The starting design is an antibody Fv, with heavy (HC) and light (LC) variable domains, set against a helix and neighboring strand of a Sedimenticola glutaredoxin.

Target sequence: MQIELFSSPGCGRCGETAALLEELVLDLDRADIHWRLVDVIEELDYAVALGVLATPAIAIGGRLVHTGAPGRRRLRELIEEAGDG

Starting design: VH: QVQLKESGPGLVAPSQSLSITCTVSGFSLTSYQVHWVRQPPGKGLEWLGVILRVGWPHYNSALMSRLSINRDNSKSQVFLKLNSLQTDDTAIYYCARTGDENRRYIKYWGQGTLVTVSA VL: DIQMTQSPASLSASVGETVTITCRASENIDNSLAWYQHKQGKSPQLLVYNADDLAEGVPSRFSGSGSGTQFSLKINSLQPEDFGSYYCQHASPTSYTFGGGTKLEIK

A model of the two together, with the target as the first chain:
Amino acid sequence: MQIELFSSPGCGRCGETAALLEELVLDLDRADIHWRLVDVIEELDYAVALGVLATPAIAIGGRLVHTGAPGRRRLRELIEEAGDG
Amino acid sequence: QVQLKESGPGLVAPSQSLSITCTVSGFSLTSYQVHWVRQPPGKGLEWLGVILRVGWPHYNSALMSRLSINRDNSKSQVFLKLNSLQTDDTAIYYCARTGDENRRYIKYWGQGTLVTVSA
Amino acid sequence: DIQMTQSPASLSASVGETVTITCRASENIDNSLAWYQHKQGKSPQLLVYNADDLAEGVPSRFSGSGSGTQFSLKINSLQPEDFGSYYCQHASPTSYTFGGGTKLEIK
Repeated sequence: MQIELFSSPGCGRCGETAALLEELVLDLDRADIHWRLVDVIEELDYAVALGVLATPAIAIGGRLVHTGAPGRRRLRELIEEAGDG
Repeated sequence: QVQLKESGPGLVAPSQSLSITCTVSGFSLTSYQVHWVRQPPGKGLEWLGVILRVGWPHYNSALMSRLSINRDNSKSQVFLKLNSLQTDDTAIYYCARTGDENRRYIKYWGQGTLVTVSA
Repeated sequence: DIQMTQSPASLSASVGETVTITCRASENIDNSLAWYQHKQGKSPQLLVYNADDLAEGVPSRFSGSGSGTQFSLKINSLQPEDFGSYYCQHASPTSYTFGGGTKLEIK
């Protein structure tokens, strides 16, 4: 499972979201769960292809699943829902 | 072997900027969080911030307007910058890495470097 | 931000005694709490993580307990090397807040 956090310069909530995602991934401690930070400016075509309209945004398995900064409970739900497939 | 070492200026004048370099060995900066912590003389420990495994910094909200943390993975270095120094920024500054048992908790500390802010 | 209130601020005890230091979080932090020992002239040392897990190499006379908002560090049978300062910390990438510290002096 690949989790991608889309960020941009001047994103006010990206730091909080990155910190929360890091905590959850470390607590889950699963070898099959990874995440990366995606700079929208450096990967613009990819961000456009996924429909990223604002940052922060979260994609799991190459699909956009959330726009905005989710709370802990919501972020955990998004990860668990993607793993249930 | 995990090692961290801070290198700072020692003495700095008020209103200037503080720059401290943390040089690490025995691990990759992309695999562990690195934290900055300080202790003013006669006071407790104060968490300053962290740089996450993905390279995003997160700061103590009380200091975030003056603080930046960056890294250079190829040089195994993490940088702390604190702007607009005052005398109460005098402290021992530590860089520290999280542990292996749980990568969220600070375990490995540098020896610390004293920074004195004085006219 | 989460506040960590640590008590007592200072404590004197004799070798062989048992002492307890407490830490209160301003909101529920589950078990996301660490304890550190900090002796003057040395770097801090991790004692406990996840509220009650003893770090590698830490003597078994140390133990942590608690969850939610109330936490304790217990030191059984104090040794001369146990004097120094002790800090709790909320250990989360969203908030890494230290308590105010407890200075432990051996009589």

Numbering is sequential along each chain, and residues without an HC or LC label are the target's. CDR-H2 supplies much of the contact, spanning the helix around Ala18 and Glu22 and the strand from Trp35 to Leu37. CDR-H3 reaches Glu23, Leu26 and Asp27, while CDR-L3 rests on Ala19 and Glu23.

All structures and outcomes here are predicted by a model, with no binding measured. Each candidate is built on and compared with the baseline, the best design so far.

## Candidate 1

Q: What does HC Arg53His/His58Phe do in CDR-H2?

A: Computed binding goes up sharply, making this the baseline. HC Arg53 formed a salt bridge with Glu22 and touched Leu26; histidine instead lies against Trp35 and hydrogen-bonds to its backbone. Glu22 finds a new hydrogen-bond partner in HC Gln33. HC Phe58 adds Ala18 to the old histidine's Gly15 and Ala19 contacts, plausibly because a nonpolar ring suits these small residues. Either change could drive the gain.

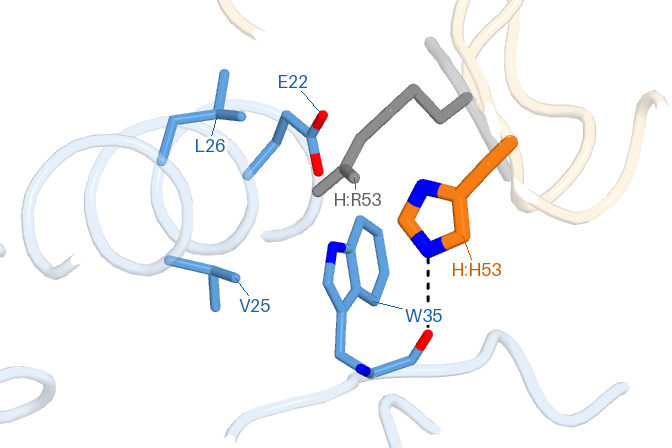
HC Arg53His near Glu22, Leu26 and Trp35, with the old side chain gray, the new one orange and target residues blue. Dashes in these pictures mark polar contacts in a single prediction; the text counts only contacts that most of the models share.

## Candidate 2

Q: How does HC Phe58Leu/Arg104Gln fare?

A: The pair is computed to be unfavorable. Leucine keeps Ala19 but loses Gly15 and Ala18. In CDR-H3, neutral glutamine still touches Leu26 but gives up arginine's salt bridge to Asp27. Either loss may matter.

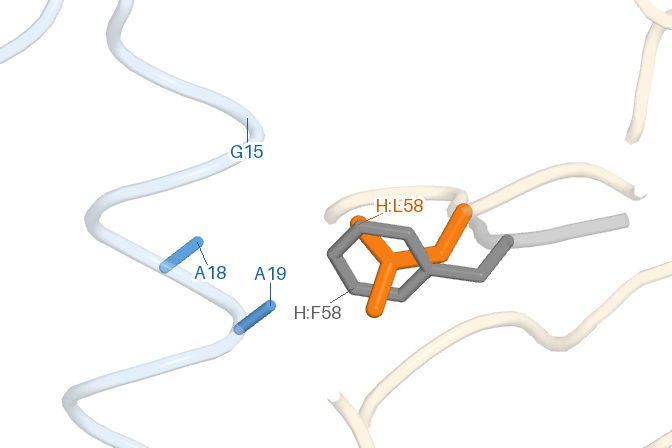
HC Phe58Leu beside Gly15, Ala18 and Ala19.

## Candidate 3

Q: What about HC Leu52Tyr/Arg103Lys?

A: By the model, it is less likely to bind. Tyrosine keeps leucine's Glu22 contact but trades Trp35 for Ala19, and HC Phe58 loses Ala18, perhaps displaced by the larger ring. HC 103 only grazes Leu26 either way.

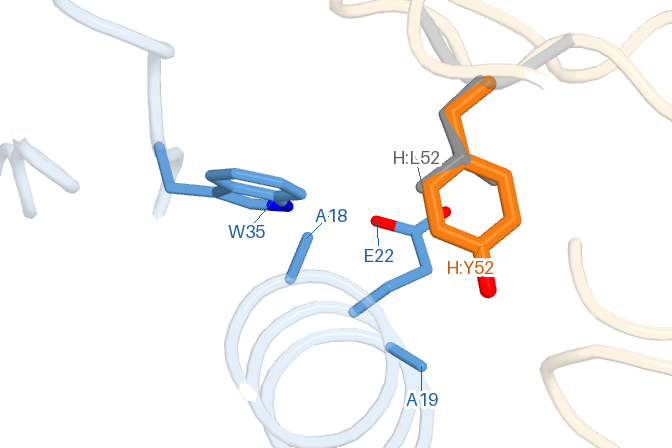
HC Leu52Tyr among Ala18, Ala19, Glu22 and Trp35.

## Candidate 4

Q: Does HC Glu101Leu, in CDR-H3, make a difference?

A: Computed binding holds level, and the baseline stands. Both side chains merely brush Asp29, probably too lightly for the charge to matter.

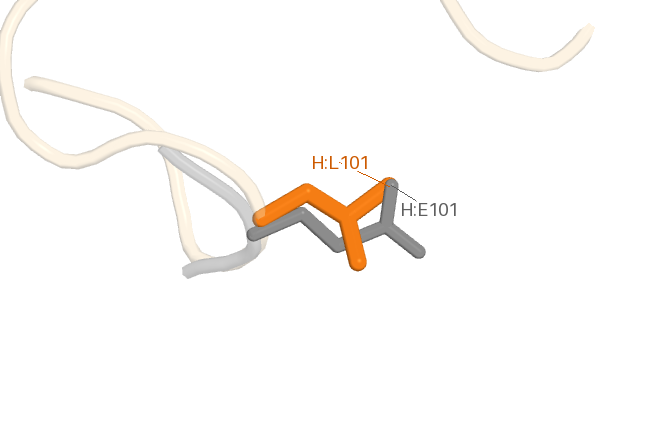
HC Glu101Leu, with no target residue close enough to show.

## Candidate 5

Q: What happens when HC Gln33Asn shortens a CDR-H1 amide?

A: It is computed to be favorable and becomes the baseline. Asparagine keeps the hydrogen bond to Glu22. HC His53 now hydrogen-bonds to Glu22 and Trp35, giving up its bond to the Trp35 backbone, while HC Leu52 loses touch with Trp35. The shorter amide may leave histidine room to share the glutamate.

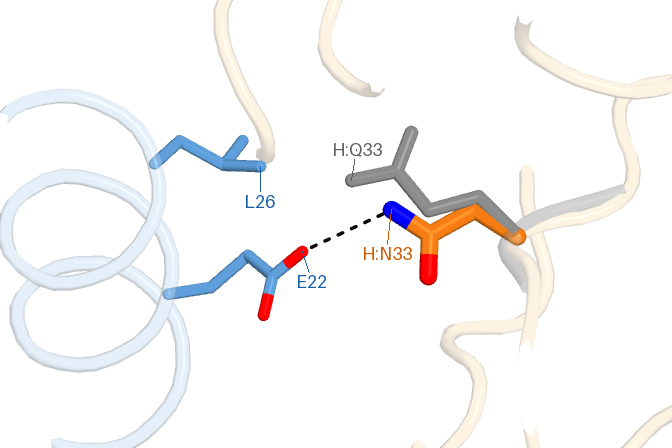
HC Gln33Asn near Glu22 and Leu26.

## Candidate 6

Q: And HC Asp100Val, in CDR-H3?

A: The prediction is essentially unchanged, so the baseline stays. Neither aspartate nor valine makes lasting contact with the target.

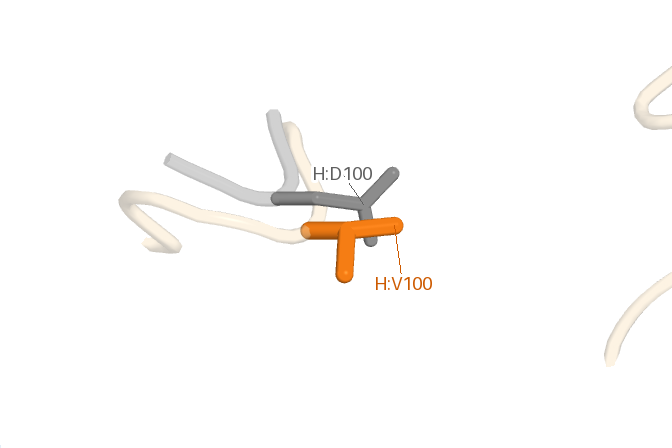
HC Asp100Val, with no target residue within drawing range.

## Candidate 7

Q: What comes of making a CDR-H2 side chain polar with HC Leu52Gln?

A: Computed binding goes down steeply. Glutamine lies against Glu22 just as leucine did, so the contacts don't explain the drop. Partly burying an amide without a good hydrogen-bond partner is one possible cost.

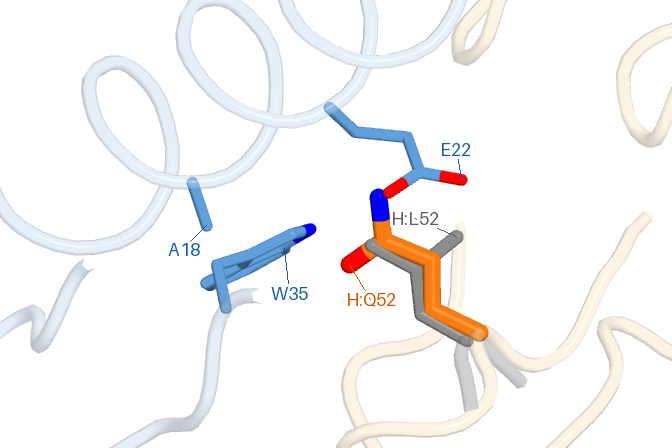
HC Leu52Gln near Ala18, Glu22 and Trp35.

## Candidate 8

Q: How does HC His53Phe/LC Thr94Arg compare?

A: It is about as likely to bind, by the model, and is not kept. Phenylalanine stays against Trp35 but cannot make histidine's hydrogen bonds. LC Arg94 retains Ala19 and reaches Glu16, and LC Ser92 gains a hydrogen bond to Glu23. Gains and losses may cancel.

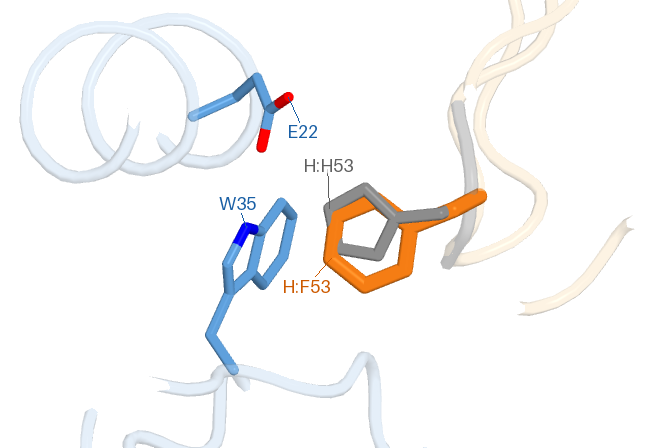
HC His53Phe beside Glu22 and Trp35.

## Candidate 9

Q: What does HC Trp56Leu do at the start of the target helix?

A: The change is computed to be roughly neutral, leaving the baseline in place. Tryptophan covers Cys14, Gly15 and Leu37, whereas leucine just skims Gly15 and Ala18. The large ring apparently adds little despite its reach.

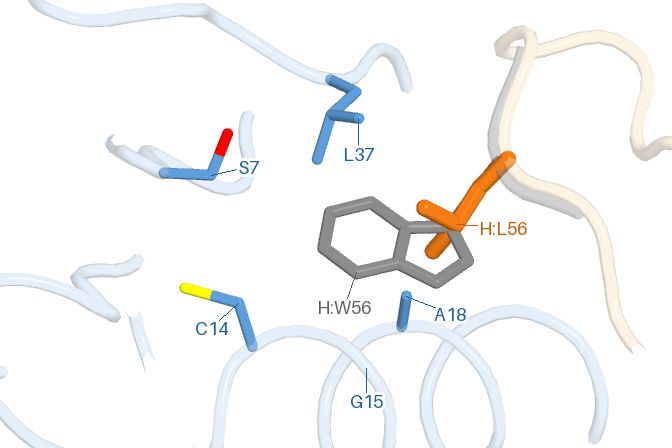
HC Trp56Leu near Cys14, Gly15, Ala18 and Leu37.

## Candidate 10

Q: Where does HC Leu52His/Val54Ile lead?

A: It is computed to be strongly unfavorable. In the baseline, HC Leu52 meets Glu22 and HC Val54 lies along Trp35, Arg36 and Leu37. The model cannot place the candidate reliably, so there are no new contacts to interpret.

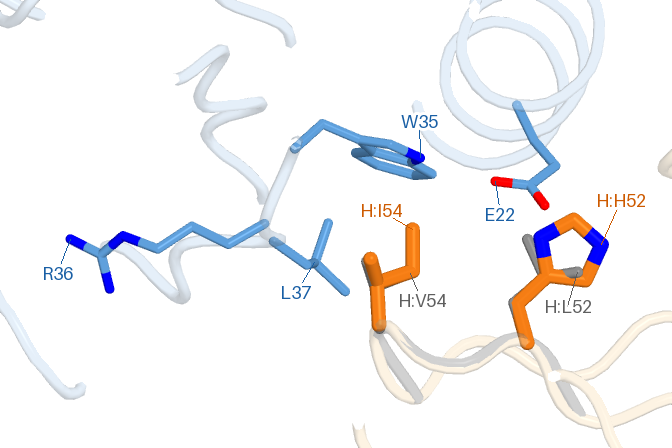
HC Leu52His/Val54Ile overlaid on the baseline pose, near Glu22, Trp35, Arg36 and Leu37.

## Candidate 11

Q: What is the effect of HC Asn33Arg/LC Ser92Asn?

A: By the model, binding becomes far less likely. Arginine replaces the Glu22 hydrogen bond with salt bridges to Glu22 and Glu23, but HC His53 leaves Trp35 and HC Val54 loses Arg36. The long side chain may disturb CDR-H2's seat on the strand. LC 92 has no stable contact before or after.

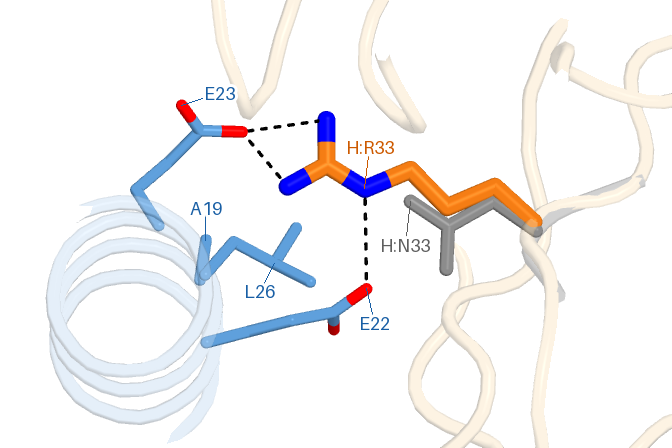
HC Asn33Arg near Glu22 and Glu23, with the old binder overlaid on the new pose.

## Candidate 12

Q: How does the interface respond to HC His53Asp/Val54Leu?

A: Computed binding falls a long way. Aspartate puts negative charge beside Glu22, where histidine offered a hydrogen bond, so repulsion is a likely contributor. Leucine keeps Trp35 and meets Ala18 but loses Arg36 and Leu37. The binder shifts, breaking the bond from HC Asn33 to Glu22 and bringing HC Arg104 near the like-charged Arg72.

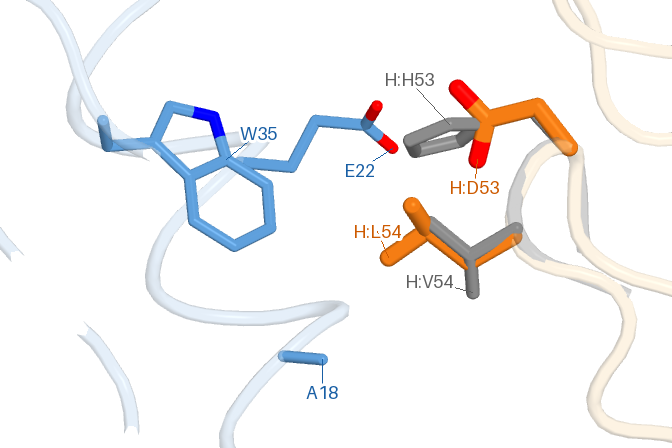
HC His53Asp/Val54Leu near Ala18, Glu22 and Trp35, with the old binder overlaid on the new pose.

## Candidate 13

Q: What does HC Arg104His do on its own?

A: It is computed to be very unfavorable. Histidine preserves the Leu26 contact but loses the salt bridges to Glu23 and Asp27. Shorter and mostly uncharged, it seems a poor match for this acidic stretch.

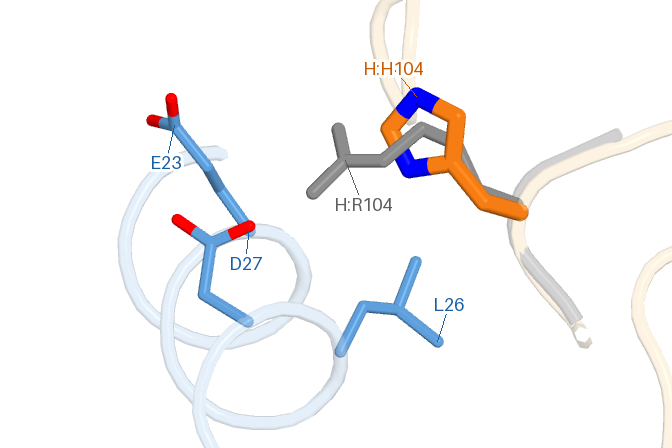
HC Arg104His beside Glu23, Leu26 and Asp27.

## Candidate 14

Q: What follows from HC Asn33Tyr/Arg103His?

A: The model rates it much less likely to bind. Tyrosine still hydrogen-bonds to Glu22 and also presses against it, but HC His53 loses its bonds to Glu22 and Trp35, possibly through crowding. HC 103 also loses its faint Leu26 contact.

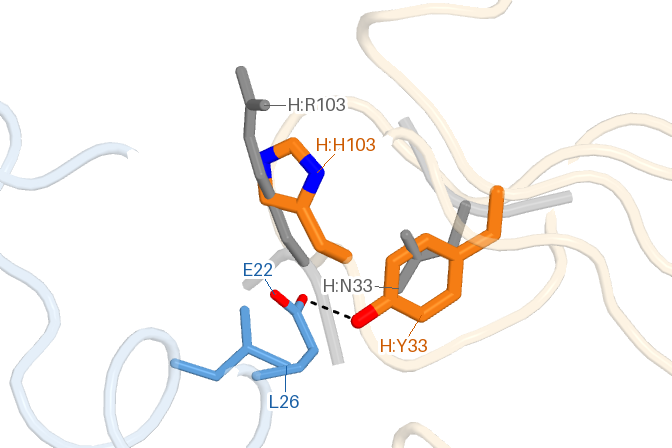
HC Asn33Tyr/Arg103His near Glu22 and Leu26.

## Candidate 15

Q: What about HC Ser31Asp/LC Ser32Lys, in CDR-H1 and CDR-L1?

A: Computed binding goes up, and this becomes the baseline. Neither serine had a lasting target contact, nor does the aspartate. The lysine forms a salt bridge with Asp27, joining HC Arg104 there. That is the likelier explanation, though neither change is tested alone.

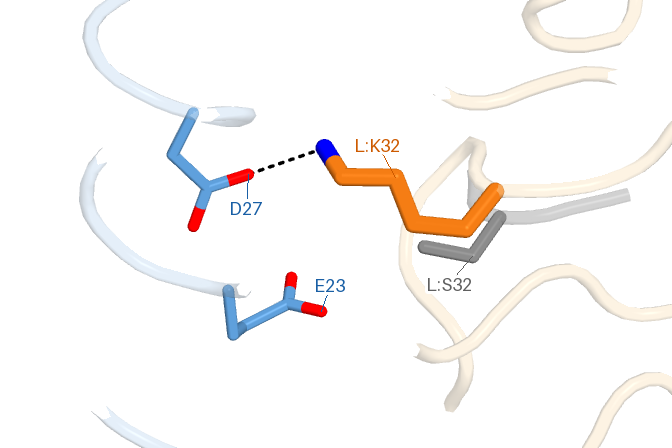
LC Ser32Lys near Glu23 and Asp27.

## Candidate 16

Q: How does HC Asn33Pro/Phe58His turn out?

A: Computed binding drops substantially. Proline cannot donate asparagine's hydrogen bond to Glu22, and HC His53 also loses its bonds to Glu22 and Trp35. Histidine at HC 58 keeps Gly15 and Ala19 but lets go of Ala18.

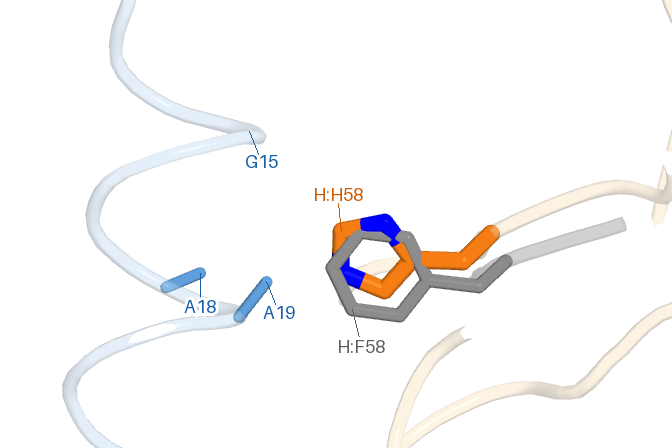
HC Phe58His beside Gly15, Ala18 and Ala19.

## Candidate 17

Q: What does the model make of HC Trp56Ser/Arg104Ile?

A: The pair is computed to be unfavorable. Serine loses Cys14 and Gly15 and only grazes Ala18 and Leu37. Isoleucine keeps Leu26 but cannot pair with Glu23 or Asp27. The earlier single changes at these positions suggest that losing arginine costs more.

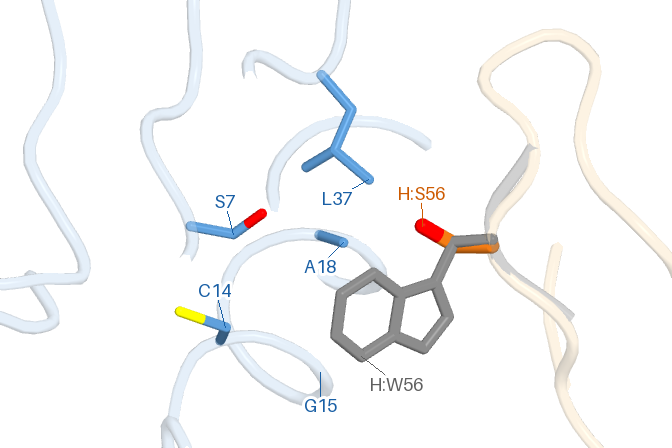
HC Trp56Ser near Cys14, Gly15, Ala18 and Leu37.

## Candidate 18

Q: What happens with HC Val54Trp/Arg104Ile?

A: It is far less likely to bind, by the model, which finds no dependable pose. Tryptophan may be too bulky for valine's place along Trp35 to Leu37, and isoleucine removes the charge facing Glu23 and Asp27, but no contacts are available to check either idea.

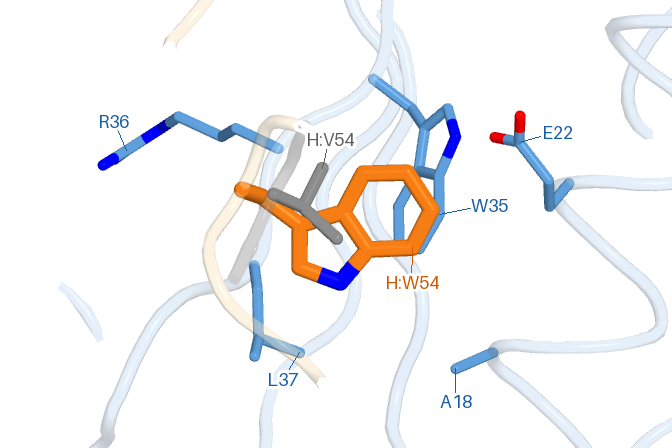
HC Val54Trp overlaid on the baseline pose, near Trp35, Arg36 and Leu37.

## What this target wants

The best design is candidate 15, carrying HC Ser31Asp/Gln33Asn/Arg53His/His58Phe and LC Ser32Lys. Its interface is confidently modelled, and its predicted binding is far above the starting design's.

Final design: VH: QVQLKESGPGLVAPSQSLSITCTVSGFSLTDYNVHWVRQPPGKGLEWLGVILHVGWPFYNSALMSRLSINRDNSKSQVFLKLNSLQTDDTAIYYCARTGDENRRYIKYWGQGTLVTVSA VL: DIQMTQSPASLSASVGETVTITCRASENIDNKLAWYQHKQGKSPQLLVYNADDLAEGVPSRFSGSGSGTQFSLKINSLQPEDFGSYYCQHASPTSYTFGGGTKLEIK

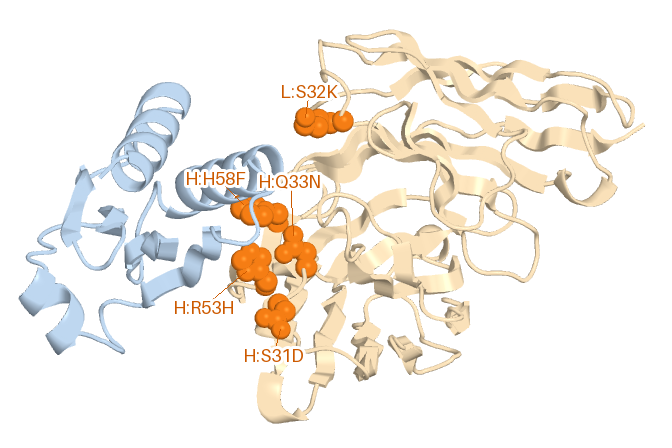
The final complex, with the target pale blue, the binder pale orange and side chains that differ from the start as orange spheres.

Around Glu22, the predictions favor compact hydrogen bonders, HC Asn33 and HC His53, with the histidine also engaging Trp35. They favor nonpolar side chains nearby: HC Leu52 against Glu22, HC Val54 along the strand and HC Phe58 over Gly15, Ala18 and Ala19. Farther along the helix they favor long, positive side chains, with HC Arg104 reaching Glu23 and Asp27 and, less certainly, LC Lys32 joining at Asp27. LC Pro93 and LC Thr94 round out the helix contact, while HC 56, 100 and 101 each tolerate the single change tried.

The predictions argue against a polar residue at HC 52 or losing the charge at HC 104. On evidence from paired changes only, they also disfavor bulk or proline at HC 33, an acid at HC 53 and anything larger than valine at HC 54.